The target is a DUF4440 domain-containing protein from Rhodobacterales.

Target sequence: MTISAIDALNKWKNAIDNGNLAGLDNMLADDFIFENRAGDKDDRNTVLEWANNADFTCNEFIVYHEDENVICGRHSFEAPDEPKQQVMFFARYEGGKCKFWKVHGS

Starting binder sequence: RERRYFRFKDRDRSRKDREERRREYEREFKEKLEEYRDYISEKTYNKLIKFVDAFFDNRDEDFDDSFFEFFYELIVEIAKLYREERRRR

Predicted structure:
Amino acid sequence: MTISAIDALNKWKNAIDNGNLAGLDNMLADDFIFENRAGDKDDRNTVLEWANNADFTCNEFIVYHEDENVICGRHSFEAPDEPKQQVMFFARYEGGKCKFWKVHGS
Amino acid sequence: RERRYFRFKDRDRSRKDREERRREYEREFKEKLEEYRDYISEKTYNKLIKFVDAFFDNRDEDFDDSFFEFFYELIVEIAKLYREERRRR
């Protein structure tokens, strides 16, 4: 079954914008890892903490690829007093859970 | 050696050069993906071709070389993932 990139992005957005972690929490595998452009890695609990405390938002979702195992696309990043940025992402799924999410910012 | 004043001239002519570089990247990505064609299913190959097409169809976004390098790494990692699953079967 194809992983919906838009649904995944909306789960992040609900956590970041509204403090509603339920969708994100359910999507992430127990051993989930998030990796930024610099190669820093955050585990599942760390990611849920900063998503819950985010002072930024993401919009302008564009899907490049989605299949049964991986999704890739991009979104905007907007924070107070910062220029709008574009972020490209890649995520890998196993058993319907997200195991890995990597981002590359402009 | 690159001069700062000539960057504006280069940018004007480099609209054509940027488009040519994008086509070169697209060709390189597809050539790299072709190296995996015999090792992955036709279904997987076709999905990755669509991935490359979707990426390069985004002509309104000026990504720097680091974005192209990131995308290249993703294409390779995805192809390797499906190659390893096929070999284990």

All structures and effects described here come from computational predictions, not measurements.

## Mutant 1: S66F and L81F

How does predicted binding shift, if at all, when the binder carries S66F and L81F?

Result: It shifts downward. In the baseline, the best design so far, S66 on helix 3 hydrogen-bonds to the target's R37 and H104, while L81 only grazes the target's V70. With two bulky phenylalanines, the binder cannot be placed reliably. Crowding is plausible, but either edit could be responsible.

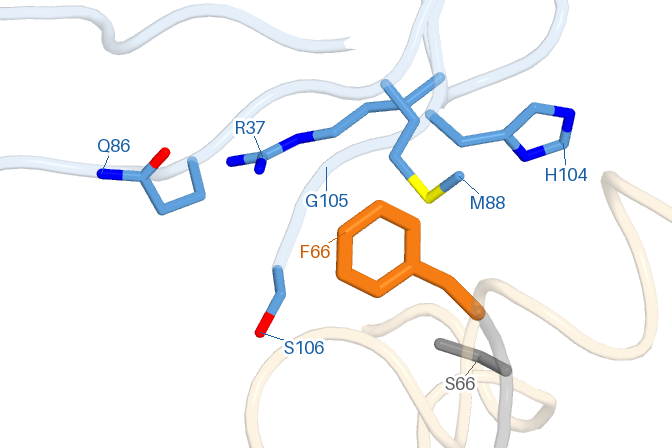
S66F near the target's R37 and H104, with the old side chain gray, the new one orange and target residues blue. Throughout, dashed lines are the polar contacts of just the one model drawn; a bond that most other predictions lack is treated as absent in the text.

## Mutant 2: F70I

Is F70I predicted to give a stronger binder, a weaker binder or no change?

Result: Essentially no change. F70, on helix 3, rests against the target's M88, K102 and H104. Isoleucine keeps M88 and H104 but loses K102 as the binder repositions. A smaller hydrophobic side chain apparently suffices, though the baseline keeps F70.

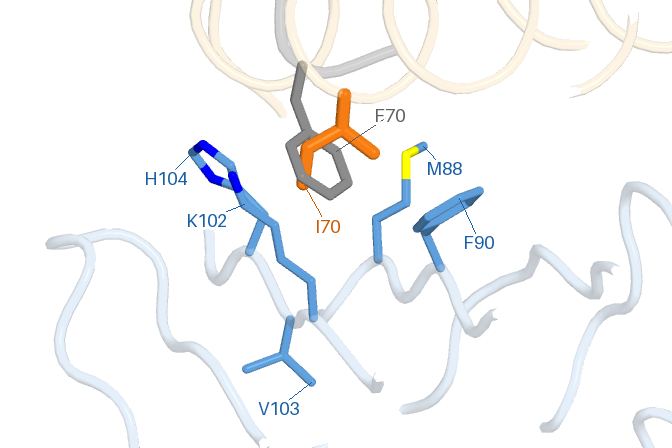
F70I beside the target's M88, K102 and H104.

## Mutant 3: E61L and F63M

Is predicted binding gained or reduced with E61L and F63M?

Result: Neither; it is about the same. In the binder's loop, E61 has no lasting contact and F63 leans on the target's R74. Afterwards, L61 meets the target's R74 and Q86, while M63 disengages. The gain and loss may cancel, and neither edit is kept.

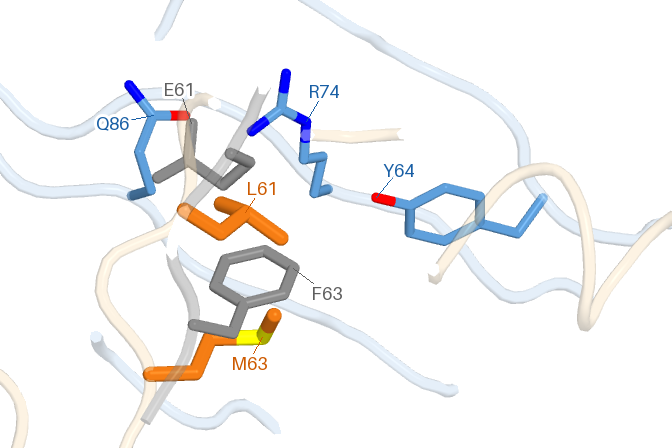
E61L and F63M near the target's Y64, R74 and Q86.

## Mutant 4: F63Y

For predicted binding, is F63Y an improvement or a regression over the baseline?

Result: Neither; it performs on par. Tyrosine adds a hydroxyl to this loop residue, which trades its contact with the target's R74 for a hydrogen bond to the target's Y64. The exchange looks even, and F63 stays.

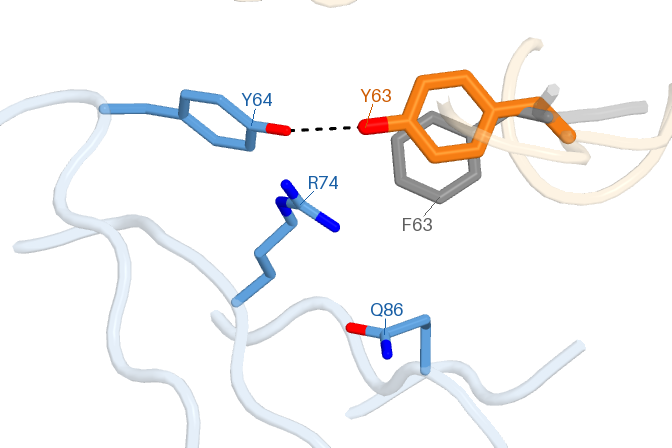
F63Y with the target's Y64, R74 and Q86.

## Mutant 5: E61R and F70Y

Which way, if any, does modelled binding move with E61R and F70Y?

Result: Downward, so both are dropped. The mutant has no dependable docked arrangement. Arginine puts positive charge in the loop near the target's R74, and tyrosine brings a hydroxyl to where F70 meets the target's M88, K102 and H104. Charge repulsion or a poorly accommodated hydroxyl could each be the cause.

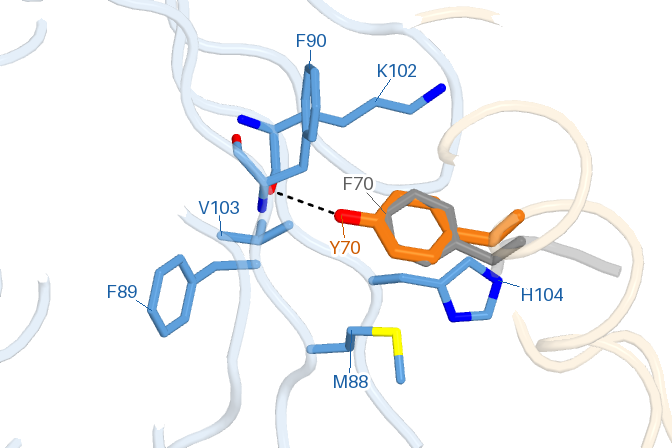
F70Y among the target's M88, F90, K102 and H104.

## Mutant 6: F51Y and Y82A

Where do F51Y and Y82A belong by prediction: stronger binder, weaker binder or no change?

Result: No real change. F51, on helix 2, touches the target's Y64, H65 and C72. Tyrosine loses C72 but adds hydrogen bonds to H65 and the backbone of Y64. On helix 3, alanine gives up Y82's hydrogen bonds to the target's D67 and N69. The binder's D64 also gains a salt bridge with the target's R37, so new polar contacts may offset lost ones. The baseline stands.

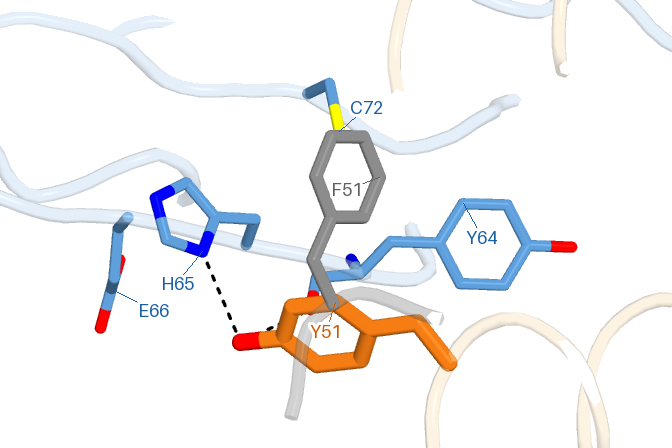
F51Y beside the target's Y64, H65 and C72.

## Mutant 7: K47R and F71Y

Do K47R and F71Y raise or reduce expected binding?

Result: Neither; it holds roughly steady. K47, on helix 2, skims the target's H65 and D67, whereas arginine settles against H65 and forms a salt bridge with the target's E68. On helix 3, Y71 extends F71's contact with the target's M88 to Y64 and C72. The added contacts bring no clear benefit, and neither edit is adopted.

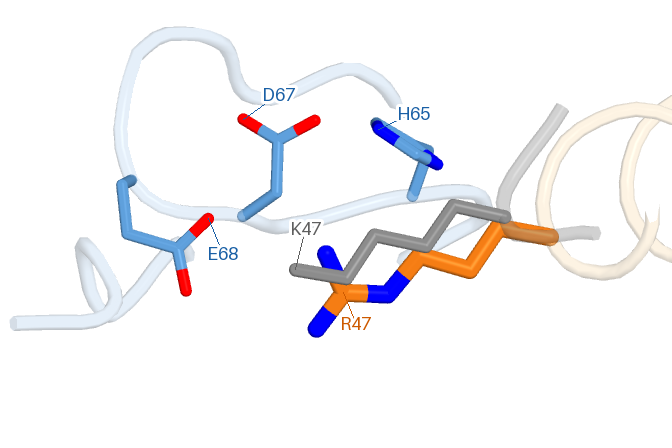
K47R near the target's H65, D67 and E68.

## Mutant 8: Y82L

Is Y82L a predicted improvement or regression relative to the baseline?

Result: A regression, so Y82 stays. Leucine cannot make tyrosine's hydrogen bonds to the target's D67 and N69, and the modelled complex becomes uncertain. This polar loop seems to suit tyrosine better. Yet alanine was tolerated alongside F51Y, so the lost bonds may not be the whole explanation.

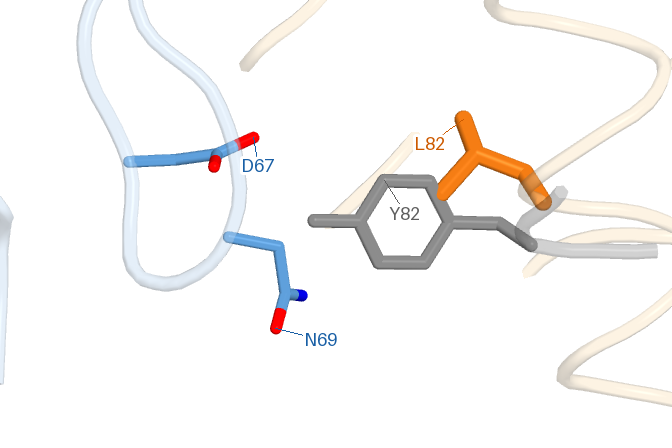
Y82L, overlaid on the baseline's pose, by the target's D67 and N69.

## Mutant 9: F71H

How, if at all, does F71H shift computed binding?

Result: It shifts downward, and the edit is dropped. F71 lies against the target's M88, but with histidine no trustworthy pose emerges. Since tyrosine was tolerated alongside K47R, the methionine probably favors a large, mostly hydrophobic ring over a smaller, more polar one.

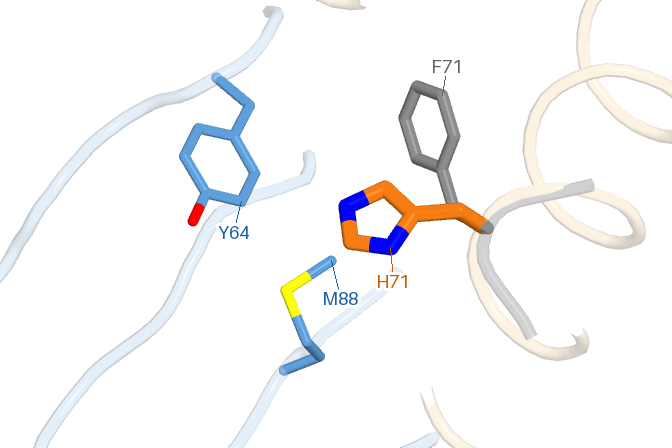
F71H near the target's Y64 and M88.

## Mutant 10: K43N and I78V

Would you expect a stronger binder, a weaker binder or no change from K43N and I78V?

Result: Essentially no predicted change, and neither is kept. Position 43, on helix 2, has no stable contact either way. On helix 3, I78 touches the target's V70 and F90, while the shorter valine reaches only V70.

The binder also moves. Its F70 gains the target's F89 and F90, and its E73 forms a salt bridge with the target's K102. Its F51, S66 and F67 lose the target's C72, R37 and G105, respectively. These changes seem to balance.

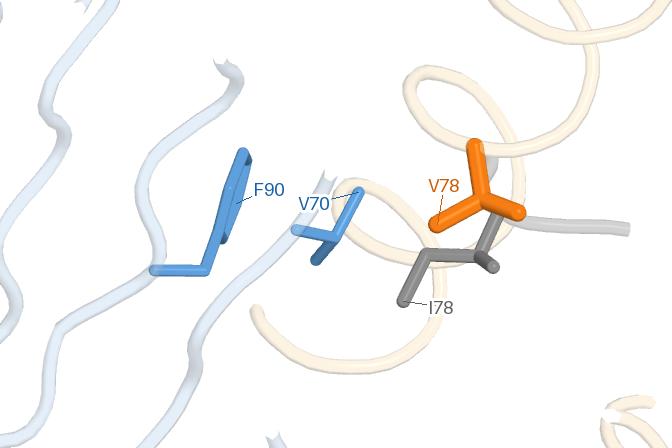
I78V beside the target's V70 and F90.

## Mutant 11: K47A and F71D

Is modelled binding gained or reduced with K47A and F71D?

Result: Reduced, and both are discarded. The binder's placement becomes unreliable. Alanine removes only K47's faint contact with the target's H65 and D67, while aspartate puts a charge where F71 meets the target's hydrophobic M88. Given F71H, aspartate is the likelier cause, though it is not tested alone.

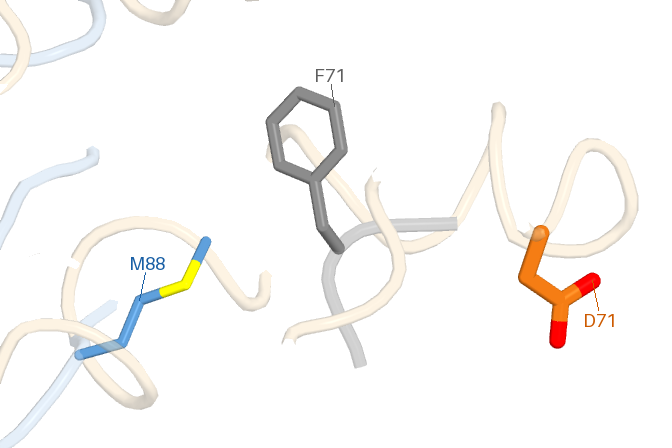
F71D, overlaid on the baseline's pose, next to the target's M88.

## Mutant 12: K43P and S66V

Do K43P and S66V improve on the baseline's predicted binding or fall behind it?

Result: They fall behind and are dropped, with no convincing complex predicted. K43 has no lasting target contact, but proline could distort helix 2. Valine cannot make S66's hydrogen bonds to the target's R37 and H104. Both hydrophobic replacements of S66 accompany a decline, though each comes with a second edit.

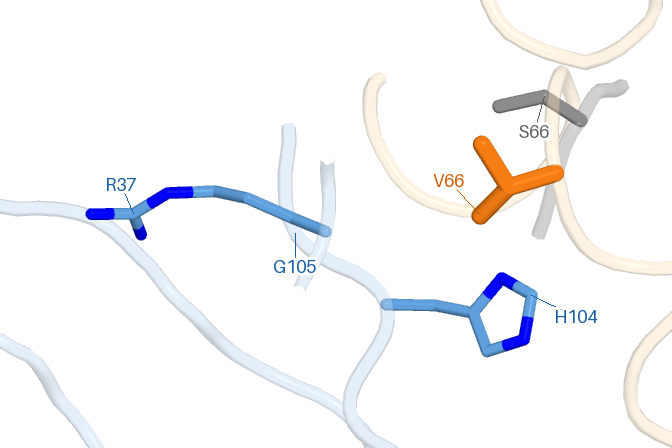
S66V near the target's R37, H104 and G105.

## Mutant 13: F51A and L81I

What happens to predicted binding with F51A and L81I?

Result: It shifts sharply upward, and this mutant becomes the baseline. Where F51 touches the target's Y64, H65 and C72, alanine keeps only Y64. I81 rests on the target's R92, replacing leucine's slight brush with V70.

The binder settles differently: its F71 gains the target's Y64, its E77 gains the target's F90, and its S66 loses the hydrogen bond to the target's R37. Removing a bulky ring may let the helices seat better, but the two edits' contributions cannot be separated.

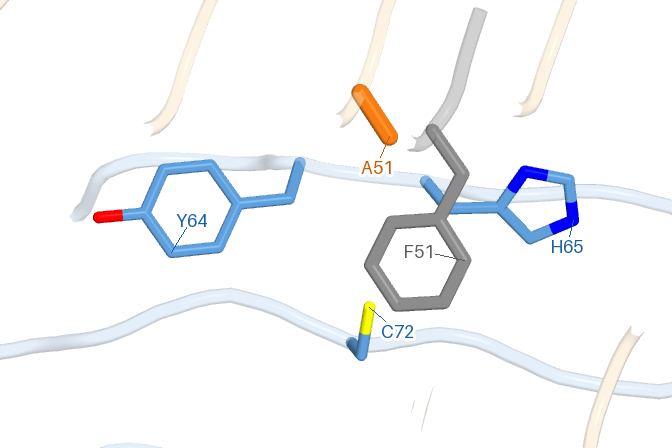
F51A beside the target's Y64, H65 and C72.

## Mutant 14: Y82L

On this baseline, does Y82L sort as a predicted stronger binder, weaker binder or no change?

Result: A weaker binder, so Y82 remains. Tyrosine both nestles against and hydrogen-bonds to the target's D67 and N69, whereas leucine only skims the target's H65 and D67. The binder's K47 also loses the target's H65. New contacts from the binder's S66, L74 and E85 to the target's R37, C72 and N69, respectively, apparently do not compensate.

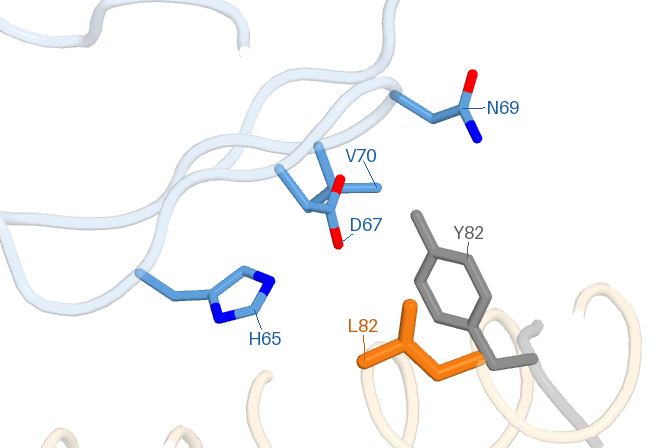
Y82L near the target's H65, D67 and N69.

## Mutant 15: F67Q

Is computed binding gained or reduced with F67Q?

Result: Greatly reduced, and F67 is retained. This helix 3 ring lies across the target's Q86, M88 and H104. Glutamine still reaches M88 and H104 and exchanges Q86 for S106. The partners change little, which suggests that what matters is the ring's broad hydrophobic face, something a flexible polar side chain cannot supply.

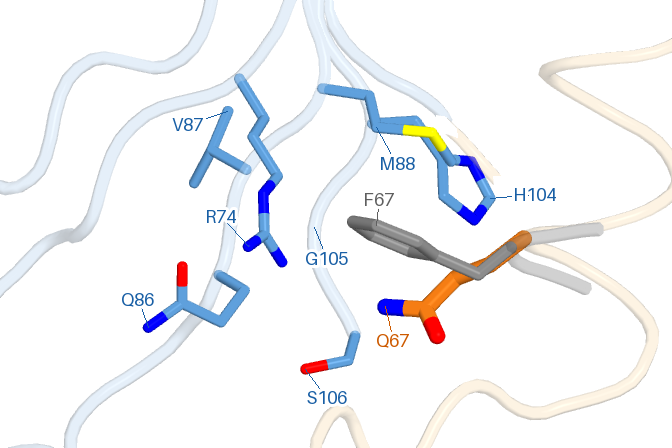
F67Q among the target's Q86, M88, H104 and S106.

## Mutant 16: F55M and Y82L

In predicted binding, are F55M and Y82L an improvement or a regression?

Result: A large regression, and neither is kept. On helix 2, methionine preserves F55's contacts with the target's Y64 and M88, while L82 again loses the hydrogen bonds to the target's D67 and N69. The binder shifts: its K47 and E77 lose the target's H65 and F90, and its S66 and L74 gain the target's R37 and C72. The drop exceeds that of Y82L alone, suggesting that a rigid ring fits position 55 better than methionine.

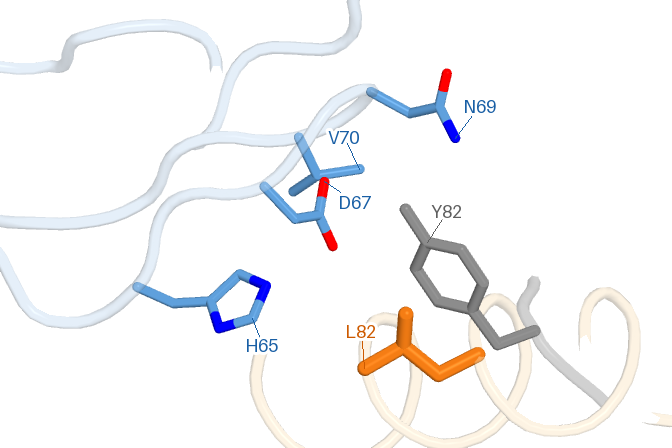
Y82L with the target's H65, D67, N69 and V70.

## Mutant 17: L74S

How does expected binding shift, if at all, with L74S?

Result: It shifts upward, and the edit joins the baseline. The binder's L74, on helix 3, touches the target's M88 and F90, while serine keeps only F90. Meanwhile, the binder's F70 gains the target's F89 and F90, and its S66 gains close contact with the target's H104. Serine is an unusual match for a hydrophobic patch, so the benefit may come from its small size letting its neighbors fit more closely.

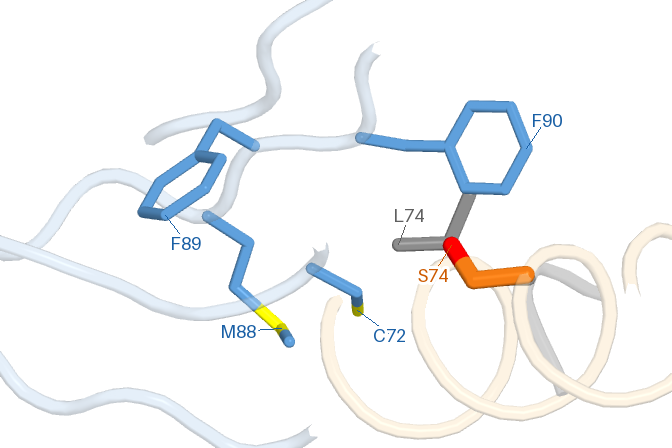
L74S near the target's C72, M88, F89 and F90.

## What the target wants

The best design carries F51A, L74S and L81I, and is predicted to bind far better than the start, with a confidently modelled interface.

Final binder sequence: RERRYFRFKDRDRSRKDREERRREYEREFKEKLEEYRDYISEKTYNKLIKAVDAFFDNRDEDFDDSFFEFFYESIVEIAKIYREERRRR

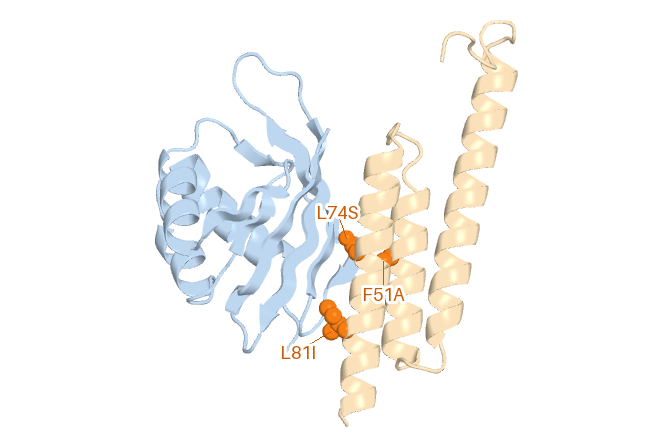
The final complex, with the target pale blue, the binder pale orange and side chains that differ from the start as orange spheres.

The predictions favor a hydrophobic cluster over the target's strands. The binder's F55, F67, F70 and F71 all meet the target's M88, with F55 and F71 also touching Y64, and F67 and F70 also touching H104. Aromatic rings are preferred at 55, 67 and 71, while 70 tolerates isoleucine. Further along, the binder's I78 covers the target's H65, V70 and F90, and its I81 meets the target's R92.

Around this cluster, the predictions favor small side chains: serine at binder position 74 and, in combination with I81, alanine at 51. Polar contacts line the edges, where the binder's Y82 hydrogen-bonds to the target's D67 and N69, S66 to H104, and K47 to the backbone of E66. The binder's E61 forms a salt bridge with the target's R74.

The predictions disfavor glutamine at binder position 67, histidine at 71 and leucine at 82. With less certainty, because the edits come in pairs, they also disfavor aspartate at 71, methionine at 55 and hydrophobic replacements for S66.